# Interface mutations in a minibinder against a Vibrio Sel1 repeat protein

## The starting interface

The starting design was a helical minibinder of 94 residues, modelled with its third helix lying against a Sel1 repeat family protein from Vibrio.

Starting design: MDKEILKEIRKAIDNGEDPAKIEAQLQKLLQENPGNIDVIKLFLYFQGLDTEAKLEKLEKKIEKAKKEGNKEEYEKLMKEYREVRDNFIPPLIP

Target: MNKIFSLILLVGLIGCSQNQLVEDVNVAHSSCYSYSYGENGFEQDFDKAFEWCSIAAGKNEPSSLTLLAELYLAGNGTEKSALKARELYLKAAKQGHVHAQLMVFIVTSSYLYETSSDEDKVESLMYLKAASNSGYQKAIEVHNQFFGQKI

Predicted structure:
């Protein structure tokens, strides 16, 4: 037990730590963020960001869904896709993530200008207003730019 | 509102005409038609393309500065790149 437990624990800790890091949404999100922005002593690395953001977004974590959407929108660590970015922003927006709510509006009305339906238009405007009403300053500025100066 | 003016502005955008003139036309339309979804969509379409064109030019200059080992020019260009990008696509900042 002692030596076999220590070897199994060490091998299990190496494998378990990698699996635990992969499965732990907080660690996956932190790595997603750190590689996306080159923060917390990390150098920016979009391939690693895409990997970690995909893991955390697979657990439906709204900030990670938003970061993964940014990677798709810019084509960082993946092929550029405004459609995929909008899908991911929308998942986060439905959870009340205010930055994602703004980005649903921006992406729908700019990158997807030619392909957005009337339904997408209504939905994106609803999310702009929701983000603005939440007090998100950038959403307020965008709303005021297009709808007048007071809310 | 006259939808023909929107088509004319769209053609100007797609032809790469003067961005300052296009922006002024769109600002005027927005002032005259606040909250008009068609004007808003066209304005955001313009801003997206104008931003991408500016970023593409900067990317070429950044690549050249990196190849030449010109660290000072590289850092200057990277700062400009982030400023242009962040003006249209707000970063997710903690």
């Amino acid at each position: 037990m002692n030596k076999i437990f220590s070897l199994i624990l060490l091998v299990g800790l190496i494998g378990c730590s990698q699996n635990q890091l992969v499965e732990d949404v907080n660690v996956a999100h932190s790595s997603c963020y750190s590689y996306s922005y080159g923060e917390n002593g990390f150098e920016q690395d979009f391939d690693k960001a895409f990997e970690w953001c995909s893991i955390a977004a697979g657990k439906n974590e709204p900030s990670s869904l938003t970061l993964l959407a940014e990677l798709y929108l810019a084509g960082n660590g993946t092929e550029k896709s405004a459609l995929k970015a909008r899908e991911l922003y929308l998942k986060a927006a439905k959870q009340g993530h205010v930055h994602a709510q703004l980005m649903v509006f921006i992406v729908t009305s700019s990158y997807l200008y030619e392909t957005s339906s009337d339904e997408d238009k209504v939905e994106s405007l609803m999310y702009l207003k929701a983000a603005s009403n939440s007090g998100y300053q950038k959403a307020i500025e965008v709303h005021n730019q297009f709808f007048g100066q007071k809310i | 509102m006259d939808k023909e003016i929107l088509k004319e502005i769209r053609k100007a955008i797609d032809n790469g005409e003067d961005p300052a003139k296009i922006e002024a036309q769109l600002q005027k339309l927005l002032q005259e038609n606040p909250g008009n979804i068609d004007v808003i969509k066209l304005f955001l379409y313009f801003q997206g393309l104008d931003t991408e064109a500016k970023l593409e030019k900067l990317e070429k200059k950044i690549e050249k500065a990196k190849k030449e080992g010109n660290k000072e020019e590289y850092e200057k260009l990277m700062k400009e790149y982030r400023e242009v990008r962040d003006n249209f696509i707000p970063p997710l900042i903690p």

On binder helix 3, I40, K41, F43, L44 and Y45 faced a target surface that included F105, S109, Y113, K121 and F146. Binder R10 formed a salt bridge with target E114, and binder G35 made a backbone hydrogen bond with target F146. Near the binder's C terminus, F88 and the following loop extended across target I106, M103 and H99.

All structures and binding effects described here were predicted by computation, and none was measured experimentally. Each round introduced mutations into the template, meaning the best design up to that point, and was compared with it.

## Helix 3 and its flanking contacts

Round 1 introduced L30Y/F88H/P90I. Binder L30, on helix 2, had touched target F146; F88, on helix 4, had touched target I106 and Y111; and loop residue P90 had rested against target H99, M103 and K138. The variant ranked far worse. It could not be placed reliably on the target, leaving the responsible mutation unidentified.

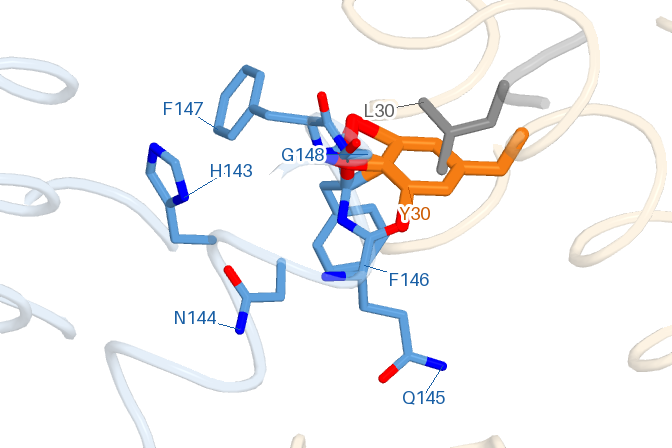
Binder mutation L30Y near target Q145, F146 and F147, with the old side chain in gray, the new one in orange and target residues in blue. These views use one predicted model apiece and draw its polar contacts as dashes; the discussion ignores those that don't recur across predictions.

Round 2, R10K/I37R, changed the helix 1 arginine that contacted target Y113 and E114, along with a helix 3 isoleucine that had no consistent partner. The pair was predicted to impair binding, and no dependable pose emerged. Because lysine preserves the charge at position 10, the added charge at 37 was the more plausible cause.

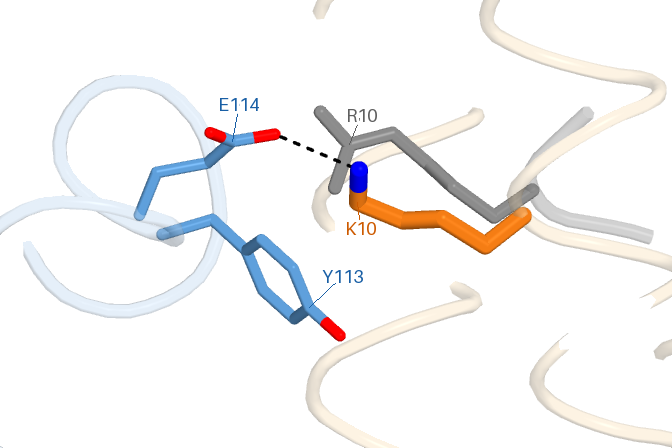
Binder mutation R10K beside target Y113 and E114.

In round 3, L44M/P90A replaced the helix 3 leucine lying on target F105, S109, S110 and F146, and the proline beside target H99 and M103. A large predicted loss followed, with the binding geometry left uncertain. Alanine lacks the ring that restrains proline's backbone and may have loosened the loop, although neither mutation was tested alone.

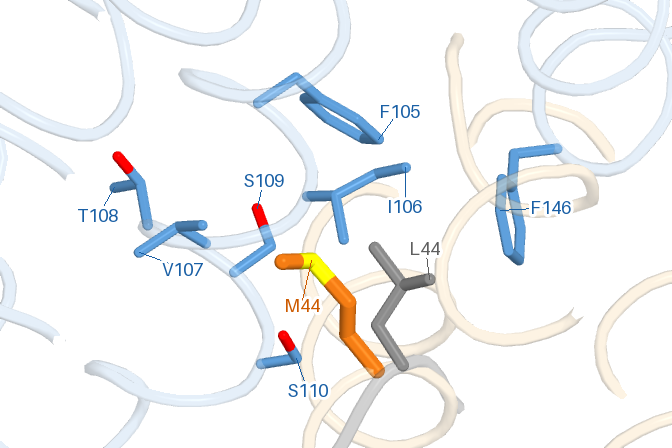
Binder mutation L44M, superimposed on the template's pose, near target F105, S109, S110 and F146.

Round 4 combined Y45S/P90Y, altering the helix 3 tyrosine that leaned on target Y113 and the same loop proline. This was predicted to be strongly damaging. No reliable structure was available to explain it, though removing an aromatic contact and crowding the proline's site were both possible costs.

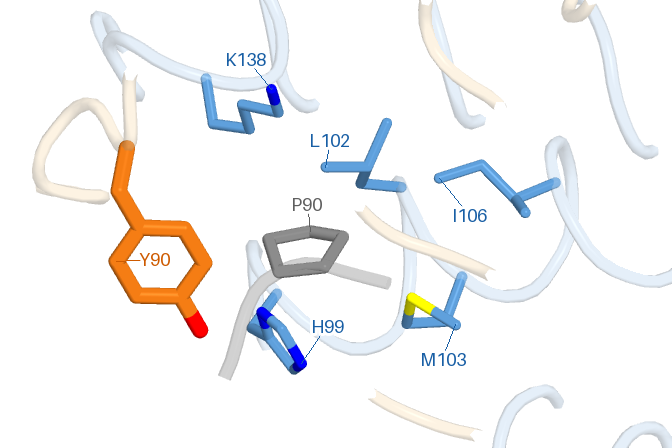
Binder mutation P90Y, overlaid on the template's pose, among target H99, M103, I106 and K138.

Round 5 tested R10F/L44W, placing aromatic rings where arginine had paired with target E114 and leucine had met target F105 and F146. The variant ranked worse, so the starting design remained the template. Its placement was unresolved, but phenylalanine cannot form a salt bridge, and tryptophan may have been too bulky for position 44.

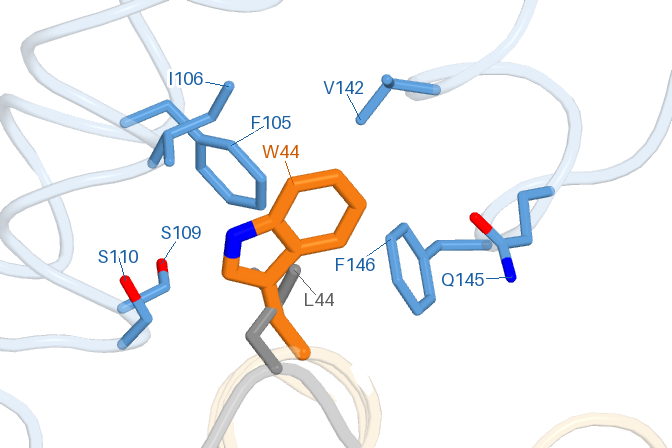
Binder mutation L44W near target F105, I106, V142 and F146.

Round 6 made the single mutation K41F on helix 3, where the lysine had lain against target Y113 and K121. The variant ranked far better and became the template. F41 retained those neighbors and also reached target F105 and S109. Elsewhere, binder F88 shifted from target Y111 to S110, and binder P90 gained target I106. The predicted gain probably reflected relief of repulsion between the two lysines, perhaps helped by the ring's packing.

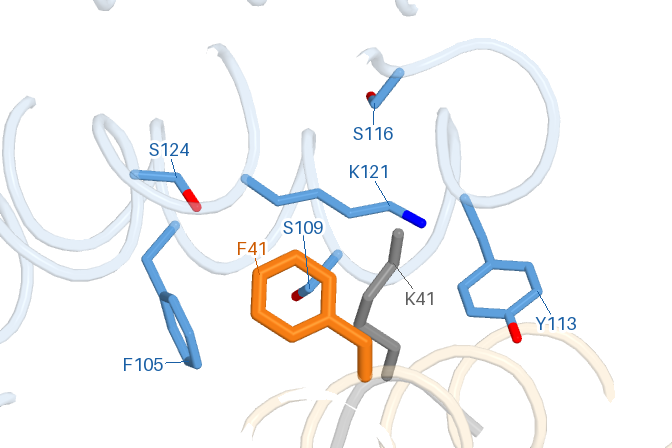
Binder mutation K41F among target F105, S109, Y113 and K121.

## The C-terminal segment and peripheral positions

Round 7 introduced D50R/F88I. Binder D50, on helix 3, had no persistent target contact, whereas F88 sat on target I106 and S110. Binding was predicted to be greatly impaired. R50 likewise found no partner, I88 only grazed target I106 and Y111, and binder I40 and I89 lost contact with target F105 and M103, respectively. The shorter, branched isoleucine probably failed to cover the surface occupied by the ring.

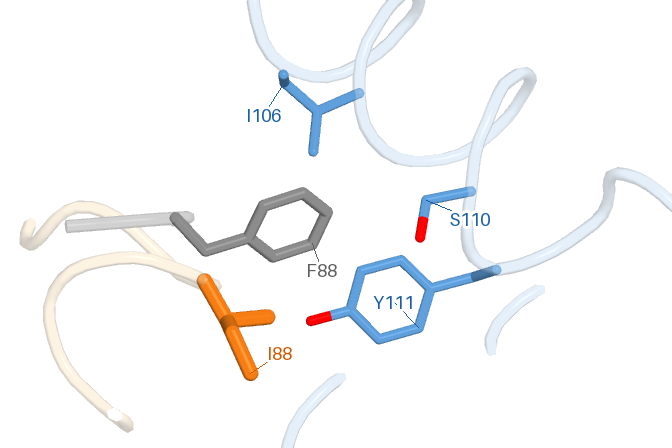
Binder mutation F88I beside target I106, S110 and Y111.

In round 8, R10K/I93P changed the arginine paired with target E114 and a terminal loop isoleucine that touched target Y33 and Y37. The combination was predicted to be advantageous, and both mutations were carried forward. K10 preserved the salt bridge while packing against target Y113 and E114, and P93 lay against target H99 and Y136. Proline may have steadied the tail in this new position, although its contribution was not separated from the lysine's.

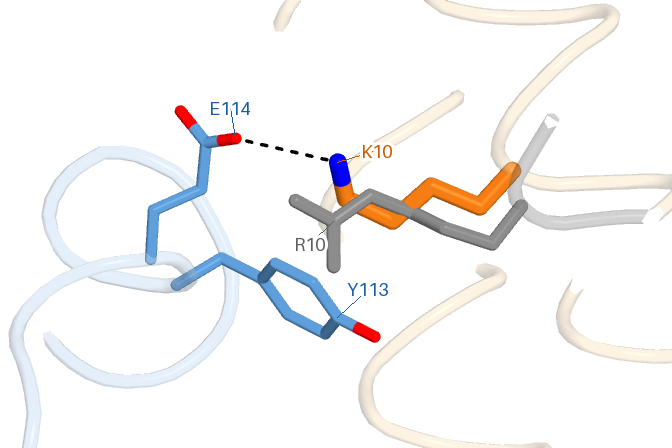
Binder mutation R10K next to target Y113 and E114.

## The center of helix 3 and its surroundings

Round 9 tested L30N/F41H/L44M. Binder L30 had contacted target F146; F41 had contacted target F105, S109, Y113, K121 and L125; and L44 had contacted target F105, S109 and F146. The variant ranked better and was adopted as the template. N30 formed a hydrogen bond to the backbone of target Q145, H41 formed one to target S124, and M44 extended to target I106. Binder I37 and I40 gained packing, while binder E52 lost its links to target K80 and Y111. New hydrogen bonds and a flexible methionine may together have improved the fit, but no single mutation could be credited.

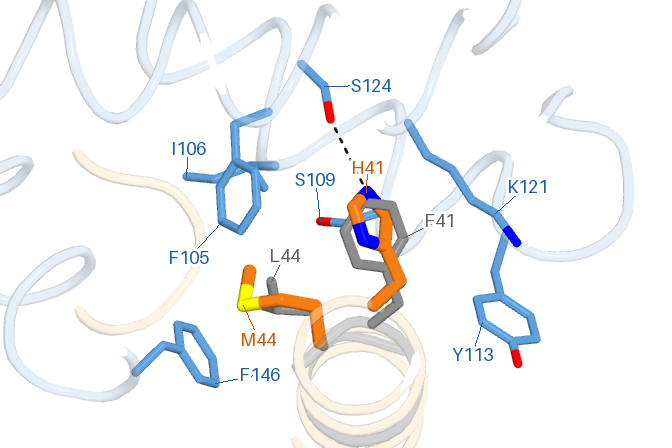
Binder mutations F41H/L44M with target F105, I106, Y113, S124 and F146.

Round 10, H41K/M44Y/P93L, replaced the histidine bonded to target S124, the methionine on target F105 and I106, and the proline against target H99 and Y136. The result was a large predicted loss. K41 again put a positive charge near target K121, Y44 additionally reached target V142, and L93 moved to target Y33 and Y37. Renewed repulsion was a likely contributor, given round 6, though the other mutations may have added to it.

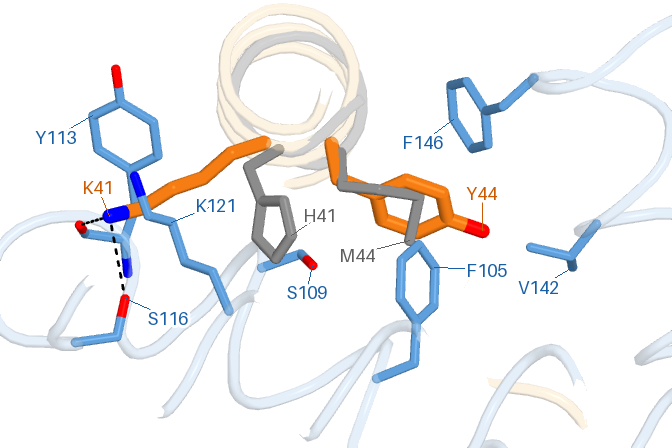
Binder mutations H41K/M44Y near target F105, Y113, K121, V142 and F146.

Round 11 combined I40Y/P93L. Binder I40 had nestled among target F105, L125, F146 and F147, with P93 resting on target H99 and Y136. This variant ranked far worse. Y40 no longer touched target F105, L93 had no stable partner, and the backbone hydrogen bond from binder G35 to target F146 disappeared. Tyrosine may have displaced the start of helix 3 while leucine released the tail.

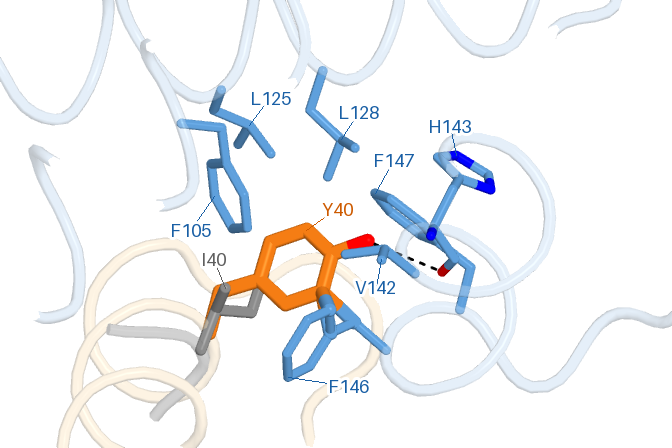
Binder mutation I40Y among target F105, L125, F146 and F147.

In round 12, H41T alone replaced the histidine that touched target S109, Y113 and K121 and bonded to target S124. The mutation was predicted to be tolerated, with essentially no change in rank, and the template was retained. Threonine kept the packing partners without the hydrogen bond, suggesting that neither that bond nor a ring was essential here.

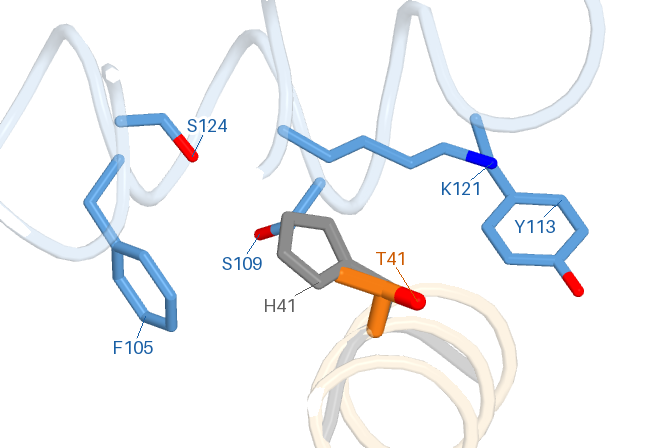
Binder mutation H41T near target S109, Y113, K121 and S124.

## The interface edges and terminal loop

Round 13 introduced K10R/Y45R. Both original residues had touched target Y113, and the lysine had also paired with target E114. The variant ranked about level with the template and was not adopted. Each arginine formed a salt bridge with target E114, but only R45 packed against target Y113. A further salt bridge may have offered little at an edge where water competes for charged groups.

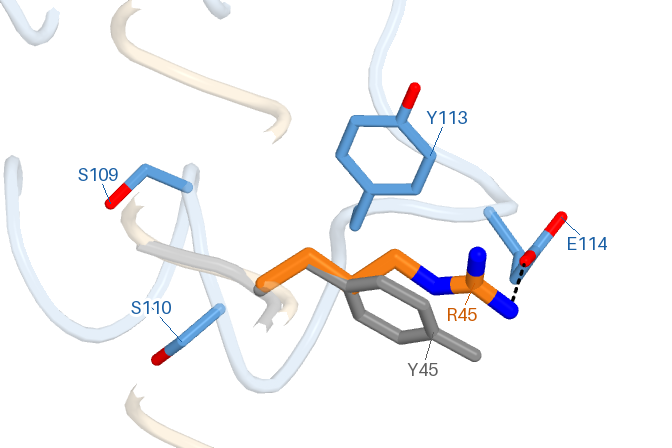
Binder mutation Y45R beside target Y113 and E114.

Round 14 tested N30W/Q47T/P90N. Binder N30 had bonded to target Q145 and touched target F146, Q47 on helix 3 had brushed target Q145, and P90 had sat among target H99, M103, I106 and K138. The set was predicted to be severely damaging. W30 lost the hydrogen bond, T47 remained marginal, and N90 only skimmed target E70, H99 and Y136. The backbone bond made by binder G35 also vanished. Loss of the proline's compact nonpolar packing was a plausible cause, as was bulk at position 30.

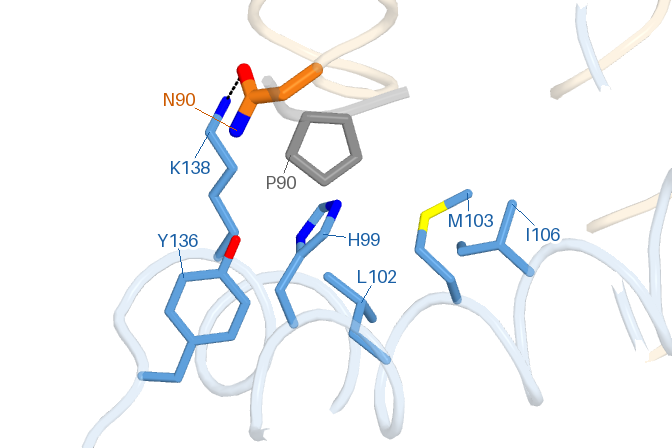
Binder mutation P90N near target H99, M103, I106, Y136 and K138.

Round 15, H41F/F43A, exchanged the histidine bonded to target S124 and shortened a helix 3 phenylalanine that touched target F146. Neither a gain nor a loss was predicted, and the template stood. F41 gave up the hydrogen bond but added target F105 and T108, while A43 still reached target F146. The ring at position 43 therefore seemed dispensable, unless the two effects had cancelled.

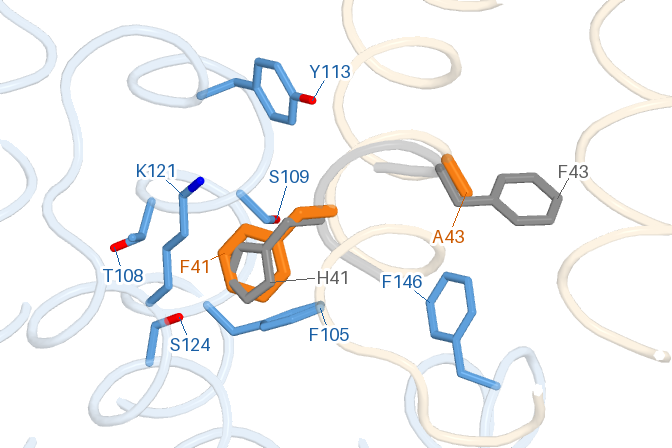
Binder mutations H41F/F43A with target F105, T108, S124 and F146.

Round 16 combined Y45R/N87E/F88V. Binder Y45 had lain on target Y113, N87 on helix 4 had bonded through its backbone to target K138, and F88 had covered target I106 and S110. The variant ranked worse. R45 gained a salt bridge with target E114, but E87 and V88 made only glancing contacts, and binder I89 lost target M103. Since Y45R had been tolerated in round 13, the helix 4 mutations were likelier causes, with the missing ring echoing round 7.

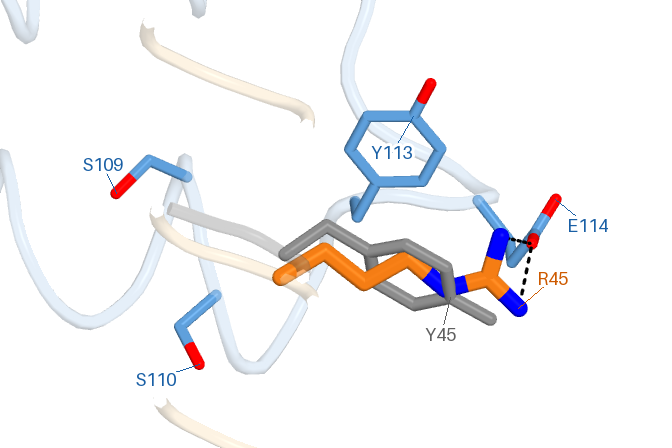
Binder mutation Y45R near target S109, S110, Y113 and E114.

## The complete interface

The best design overall came from round 9. It differed from the starting design by R10K/L30N/K41H/L44M/I93P, ranked far better than it, and had a confidently predicted interface.

Final design: MDKEILKEIKKAIDNGEDPAKIEAQLQKLNQENPGNIDVIHLFMYFQGLDTEAKLEKLEKKIEKAKKEGNKEEYEKLMKEYREVRDNFIPPLPP

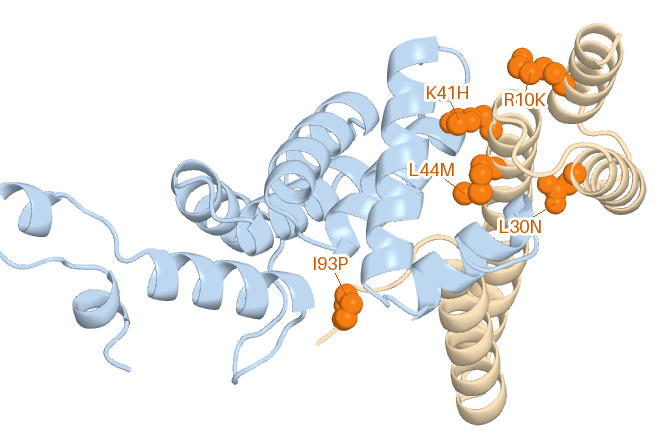
The whole final complex, with the target in pale blue, the binder in pale orange and side chains that differ from the start as orange spheres.

The predictions favored a largely nonpolar helix 3 face against target F105, I106, L125 and F146, with isoleucine at binder position 40 and methionine or leucine at 44. Large aromatics at either position appeared only in variants that ranked worse. The clearest preference was to avoid lysine at binder position 41, opposite target K121, where phenylalanine, histidine and threonine all appeared suitable.

At the C-terminal patch, the predictions favored an aromatic F88 over target I106 and prolines at binder positions 90 and 93 near target H99. Every variant that replaced F88 or P90 ranked worse, although each carried other mutations. Around the edges, the favored design kept a positive residue at position 10 beside target E114, a small polar N30 beside target Q145, and the G35 backbone bond to target F146. Binder positions 43 and 45 appeared more permissive, and an additional salt bridge to target E114 brought no evident predicted gain.